Fitting a minibinder to a mycothiol-dependent maleylpyruvate isomerase domain

A surface that mixes hydrophobic side chains, glycine-containing loops and charges of both signs poses a chemical problem: a binder must cover the nonpolar parts without leaving buried polar groups unpaired. Here that surface belonged to a mycothiol-dependent maleylpyruvate isomerase metal-binding domain-containing protein.

Target sequence: MTTVSVEDLARACKSVGDLLAEVRPEQWKAPTPCTEWNVREVVAHLVGMDLVFAAMIEGGPMPERGVDRLGDDPVGAYRSSSAALLAAFSGPGVLERSYRGPLGSATGAERLQIRLYDLLAHGWDLAQATQVPARLPEDVAERALAFAQAQLSSQSRTGRFAEPRPVEETAPAIDRLAGFLGRPVPPQL

Starting 67-residue minibinder: MKFDFEGKEVKEIEEDLVKLFKENPVSKEEIEKLKKEYRKWLKEKGLPASLEEIDWLFFYLMKKAKQ

All structures and effects on binding were computed, not measured.

The binder's third helix supplied much of the starting interface, with E52 and E53 against target M49, and W56 and F59 against target G101 and P102. The preceding loop reached target W37 and G66, while helix 1 met target R65. Each trial was made from, and compared with, the best design so far, called the working design.

Trial 1 made the swap E52K in helix 3 and ranked far worse. The glutamate had rested on target M49, near the like charge of target D118. Lysine formed a salt bridge with that aspartate and touched target F161, but contacts with target W37 and R111 and a hydrogen bond to target H45 were lost. Pairing the charges apparently cost more in fit than it returned.

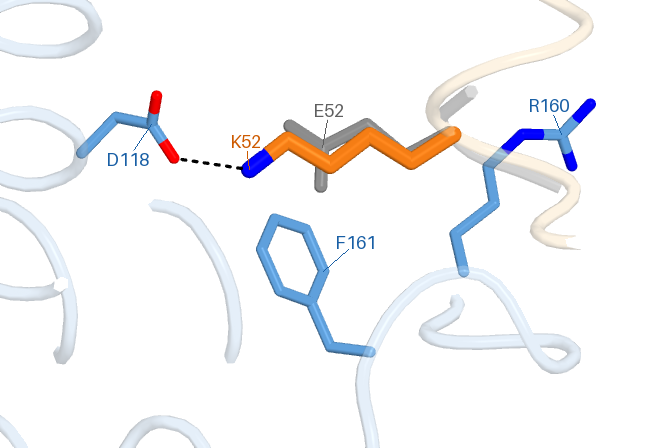
E52K near target D118, R160 and F161, with the old binder laid onto the new pose, the old side chain gray, the new one orange and target residues blue. These views use one predicted model apiece and draw its polar contacts as dashes; a bond that most other predictions lack is treated as absent in the text.

For trial 2, E14P/K43R/L51A/E53S, the predicted effect was strongly negative. The binder could not be placed reliably. Serine may have been too short to replace E53 against target H45 and M49, and proline may have disrupted helix 1 where E14 had met target R65.

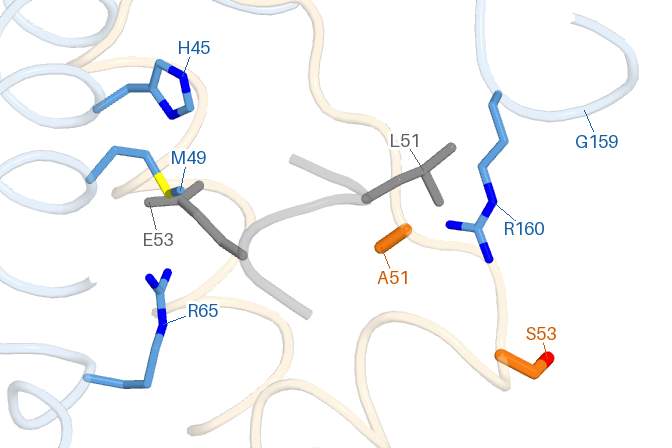
E53S and L51A laid onto the earlier pose, near target H45, M49, G159 and R160.

Trial 3, A49D/E53D/D55E/F59E, was predicted to be highly deleterious. No dependable complex emerged. Binder D55 had paired with target R160, and F59 had covered the target's R100 to P102 stretch. Resizing two acids while adding two more could have spoiled both geometry and charge balance.

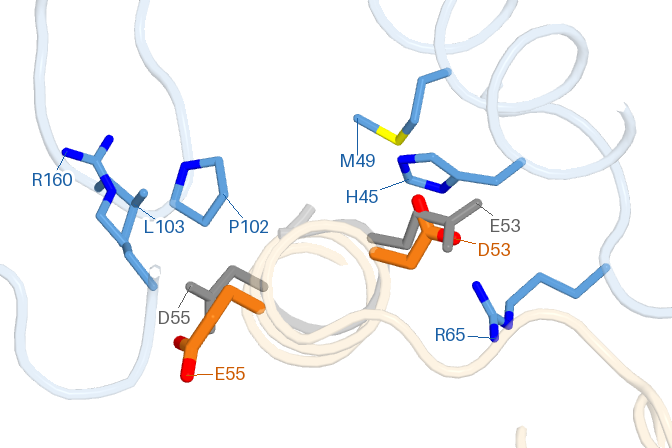
E53D and D55E with target H45, M49, P102 and R160.

Trial 4 combined L47Y/W56L and ranked worse. In the loop, tyrosine kept the contact with target G66 and added a hydrogen bond to its backbone. Leucine, however, retained only target V52 and P102 of the tryptophan's partners, giving up M56, G101 and R111. Losing the broad indole ring probably outweighed the polar gain.

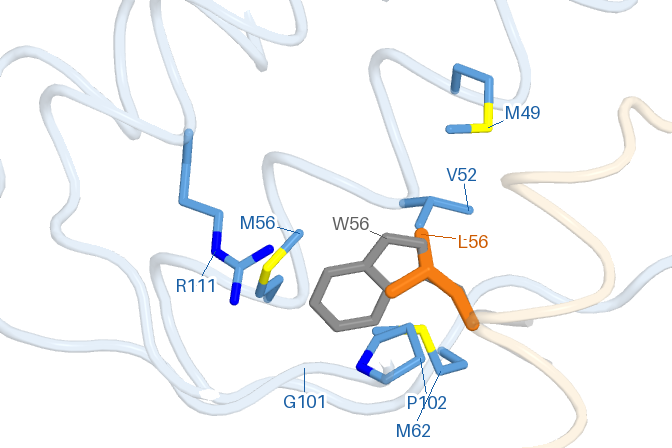
W56L among target V52, M56, G101, P102 and R111.

In trial 5, F59N was predicted to be neutral and was not kept. Asparagine still lay against target G101 and P102 and hydrogen-bonded to the backbone of target R100, although binder E53 lost its bond to target H45. A polar contact could apparently stand in for the ring.

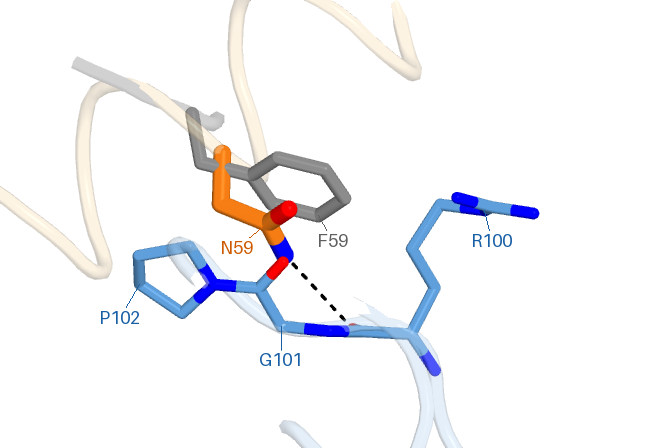
F59N beside target R100, G101 and P102.

Trial 6, E32Y/L42Q/L51F/F59Y, had a negative predicted effect. Q42 in helix 2 gained a hydrogen bond to target R65, but Y32 and F51 found no lasting partner where their predecessors had grazed target R160. Y59 held target G101 and P102 but no longer R100. No single swap could be blamed.

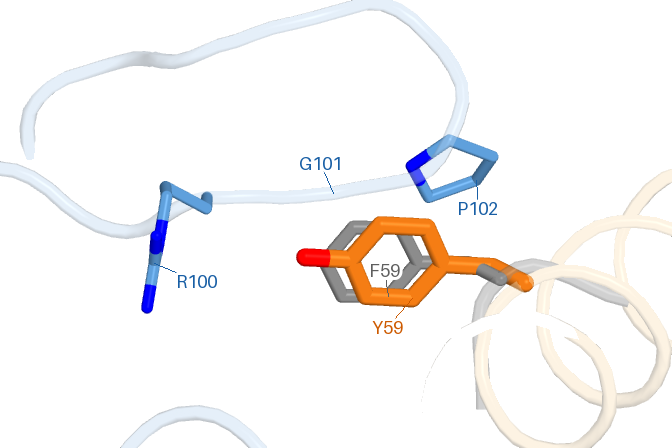
F59Y beside target R100, G101 and P102.

With Y38E/L47E, trial 7 ranked far worse. Its binding mode was uncertain. Binder L47 had leaned on target G66, whereas Y38 in helix 2 had no consistent target contact. The new charges may have weakened packing at the interface or within the binder.

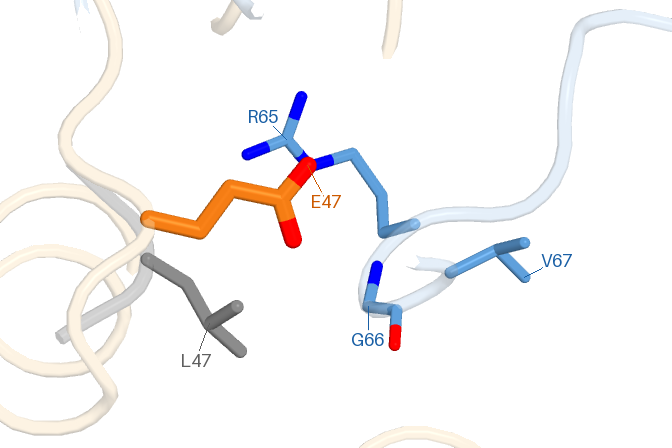
L47E laid onto the earlier pose, near target R65, G66 and V67.

Trial 8, L42V/A49L/L51A/L57Y, was predicted to be deleterious. Tyrosine lay against target R65 as L57 had, and position 49 remained marginal. Light contacts from position 42 to target R65 and from position 51 to target R160 vanished, as did the salt bridge from binder D55 to that same R160, perhaps explaining the decline.

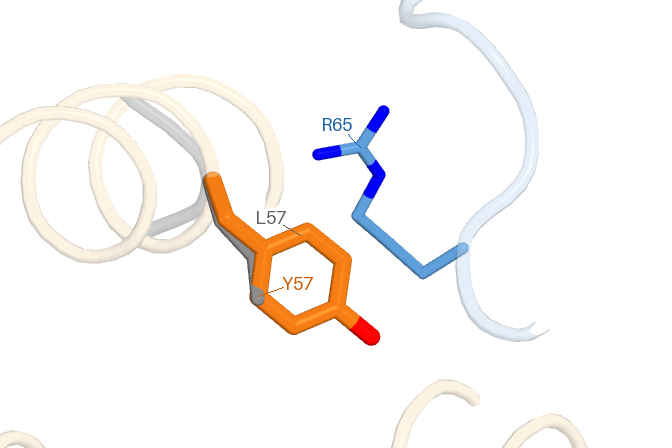
L57Y beside target R65.

Trial 9 introduced E14K/L47Y/P48Y/A49V, and the predicted effect was strongly negative. Position 14 exchanged packing on target R65 for a salt bridge with target E64. In the loop, Y47 hydrogen-bonded to the backbone of target G66, and Y48 reached target E41 as well as W37. These apparent gains did not explain the result.

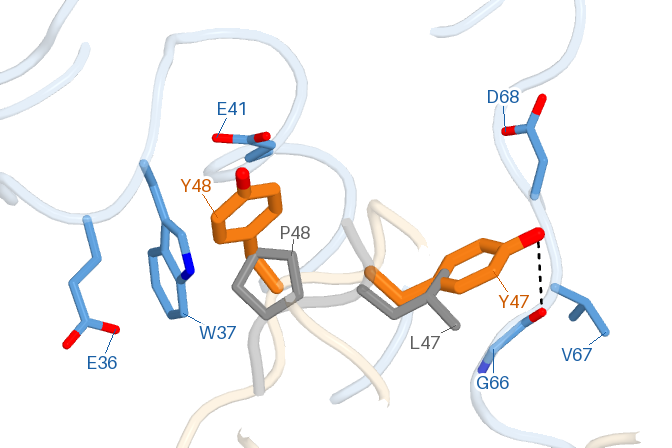
P48Y and L47Y with target W37, E41, G66 and V67.

E52V/F59I, in trial 10, ranked far worse. The model settled on no trustworthy arrangement. Both swaps put beta-branched residues, which suit helices less well, into helix 3, possibly disturbing its hold on target M49 and the target's R100 to P102 stretch.

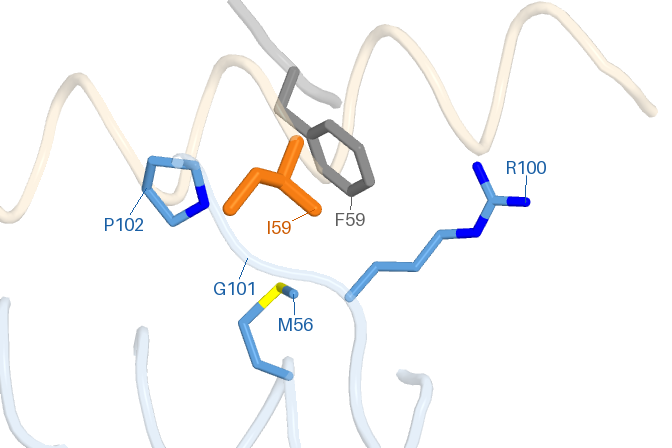
F59I with target M56, R100, G101 and P102.

Trial 11, E14R/L42W/E53A/F59A, was predicted to be severely deleterious. Again the placement was unreliable. The alanines removed side chains that had covered target M49 and P102, while arginine at position 14 may have repelled target R65.

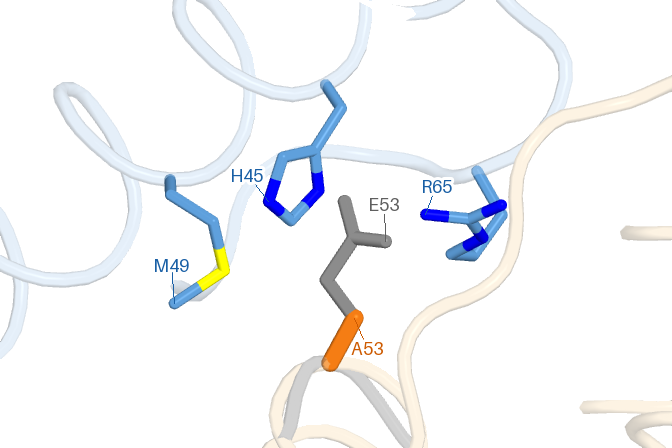
E53A laid onto the earlier pose, near target H45, M49 and R65.

Trial 12 paired L47T/K63E and ranked better, replacing the starting sequence as the working design. Threonine preserved the loop's contact with target G66. In helix 3, where K63 had lacked a stable partner, glutamate formed a salt bridge with target R100. Binder S50 also gained a hydrogen bond to target H45. The new charge pair plausibly helped, although neither swap was tested alone.

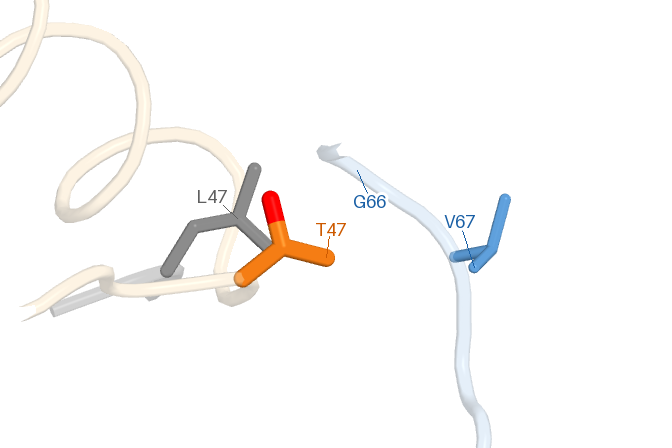
L47T beside target G66 and V67.

In trial 13, V10R had a negative predicted effect. Valine in helix 1 had simply rested on target R65. Arginine added a hydrogen bond to that residue's backbone and a salt bridge with target E64. The cost of confining a flexible cation beside another arginine may have exceeded these gains.

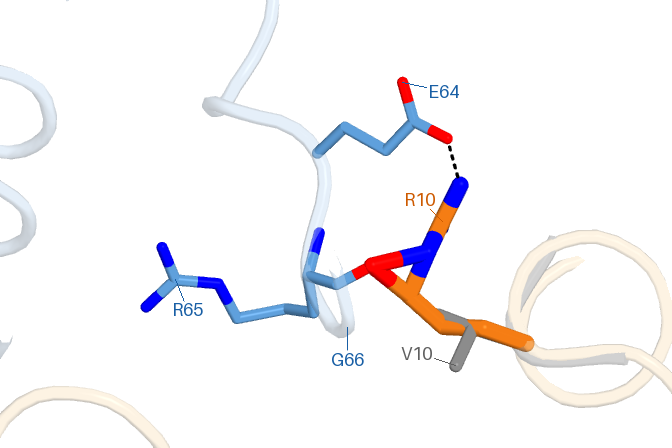
V10R with target E64, R65 and G66.

Trial 14, Y60E, was predicted to be beneficial and was carried forward. The tyrosine in helix 3 had covered target P61 and M62. Glutamate stayed against M62 and hydrogen-bonded to its backbone, while binder W56 also reached this methionine. The target loop seemed to offer a backbone amide well suited to a carboxylate.

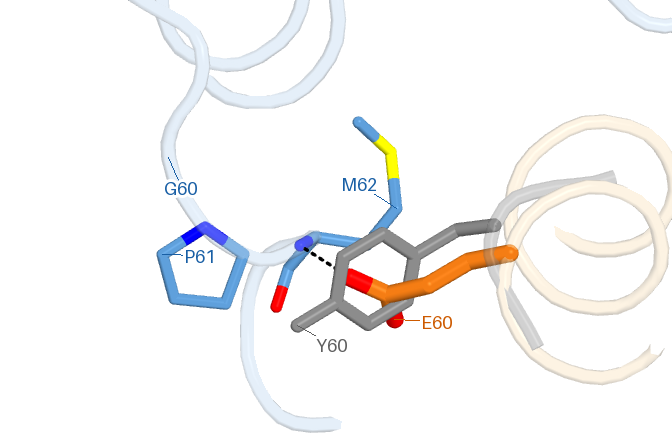
Y60E beside target G60, P61 and M62.

V10Y/K43N/D55T/L57Q, in trial 15, ranked far worse. The binder shifted on the target. Y10, T55 and Q57 kept their predecessors' partners, but N43 in helix 2 lost the lysine's hydrogen bond to the backbone of target E36. The bond from binder S50 to target H45 also went, suggesting that the damage spread beyond the swapped positions.

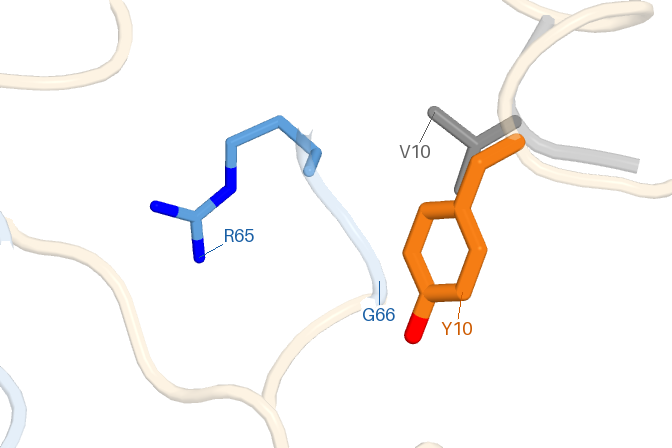
V10Y beside target R65 and G66.

For trial 16, P25N/K43R/E53F/L57A, the predicted effect was positive, and all four swaps entered the working design. Binder E53 had touched target G48 and M49; phenylalanine kept both and extended to target V52, P63 and R65. A57 still met target R65, which now also contacted binder Y38 and formed a salt bridge with binder E60. Neither N25 nor R43 engaged the target consistently. The ring's wider packing was a likely contributor, perhaps given room by alanine, but it was not isolated.

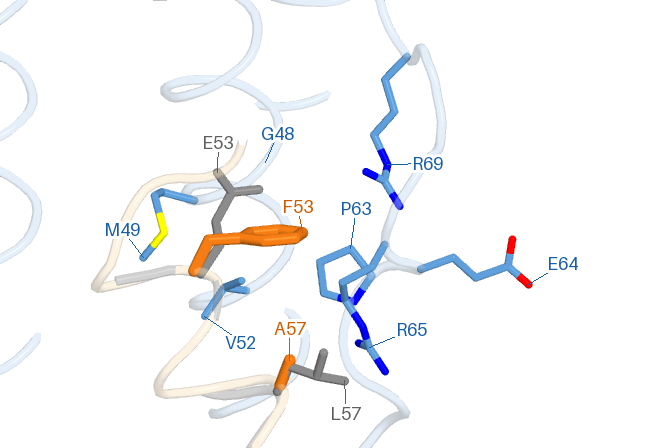
E53F and L57A with target G48, M49, V52, P63 and R65.

The best design overall carried P25N/K43R/L47T/E53F/L57A/Y60E/K63E. It ranked far better than the start, and its interface was predicted with confidence.

Final sequence: MKFDFEGKEVKEIEEDLVKLFKENNVSKEEIEKLKKEYRKWLREKGTPASLEFIDWAFFELMEKAKQ

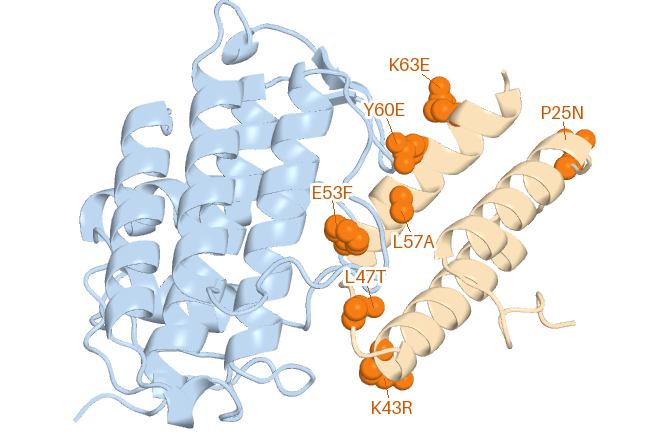
The whole final complex, with the target pale blue, the binder pale orange and side chains that differ from the start as orange spheres.

For this target, the predictions favored a binder helix with an aromatic center and acidic flanks. Binder F53 and W56 covered the nonpolar patch around target M49, V52 and M56, with a small residue beside them at 57. Glutamates at 60 and 63 met the target's M62 backbone, R65 and R100. Position 59 accepted phenylalanine or asparagine, and glutamate at 52 was preferred to lysine despite the nearby target D118. In the binder's loop, compact T47 and S50 suited target G66 and H45, while binder V10, E14, Y38 and L42 surrounded target R65.

The predictions argued against lysine at 52 and arginine at 10. Less certainly, because these swaps came in groups, they also disfavored shrinking positions 53 or 56, placing tyrosine or glutamate at 47, and adding beta-branched residues to helix 3. An extra salt bridge or hydrogen bond was not by itself enough to improve predicted binding.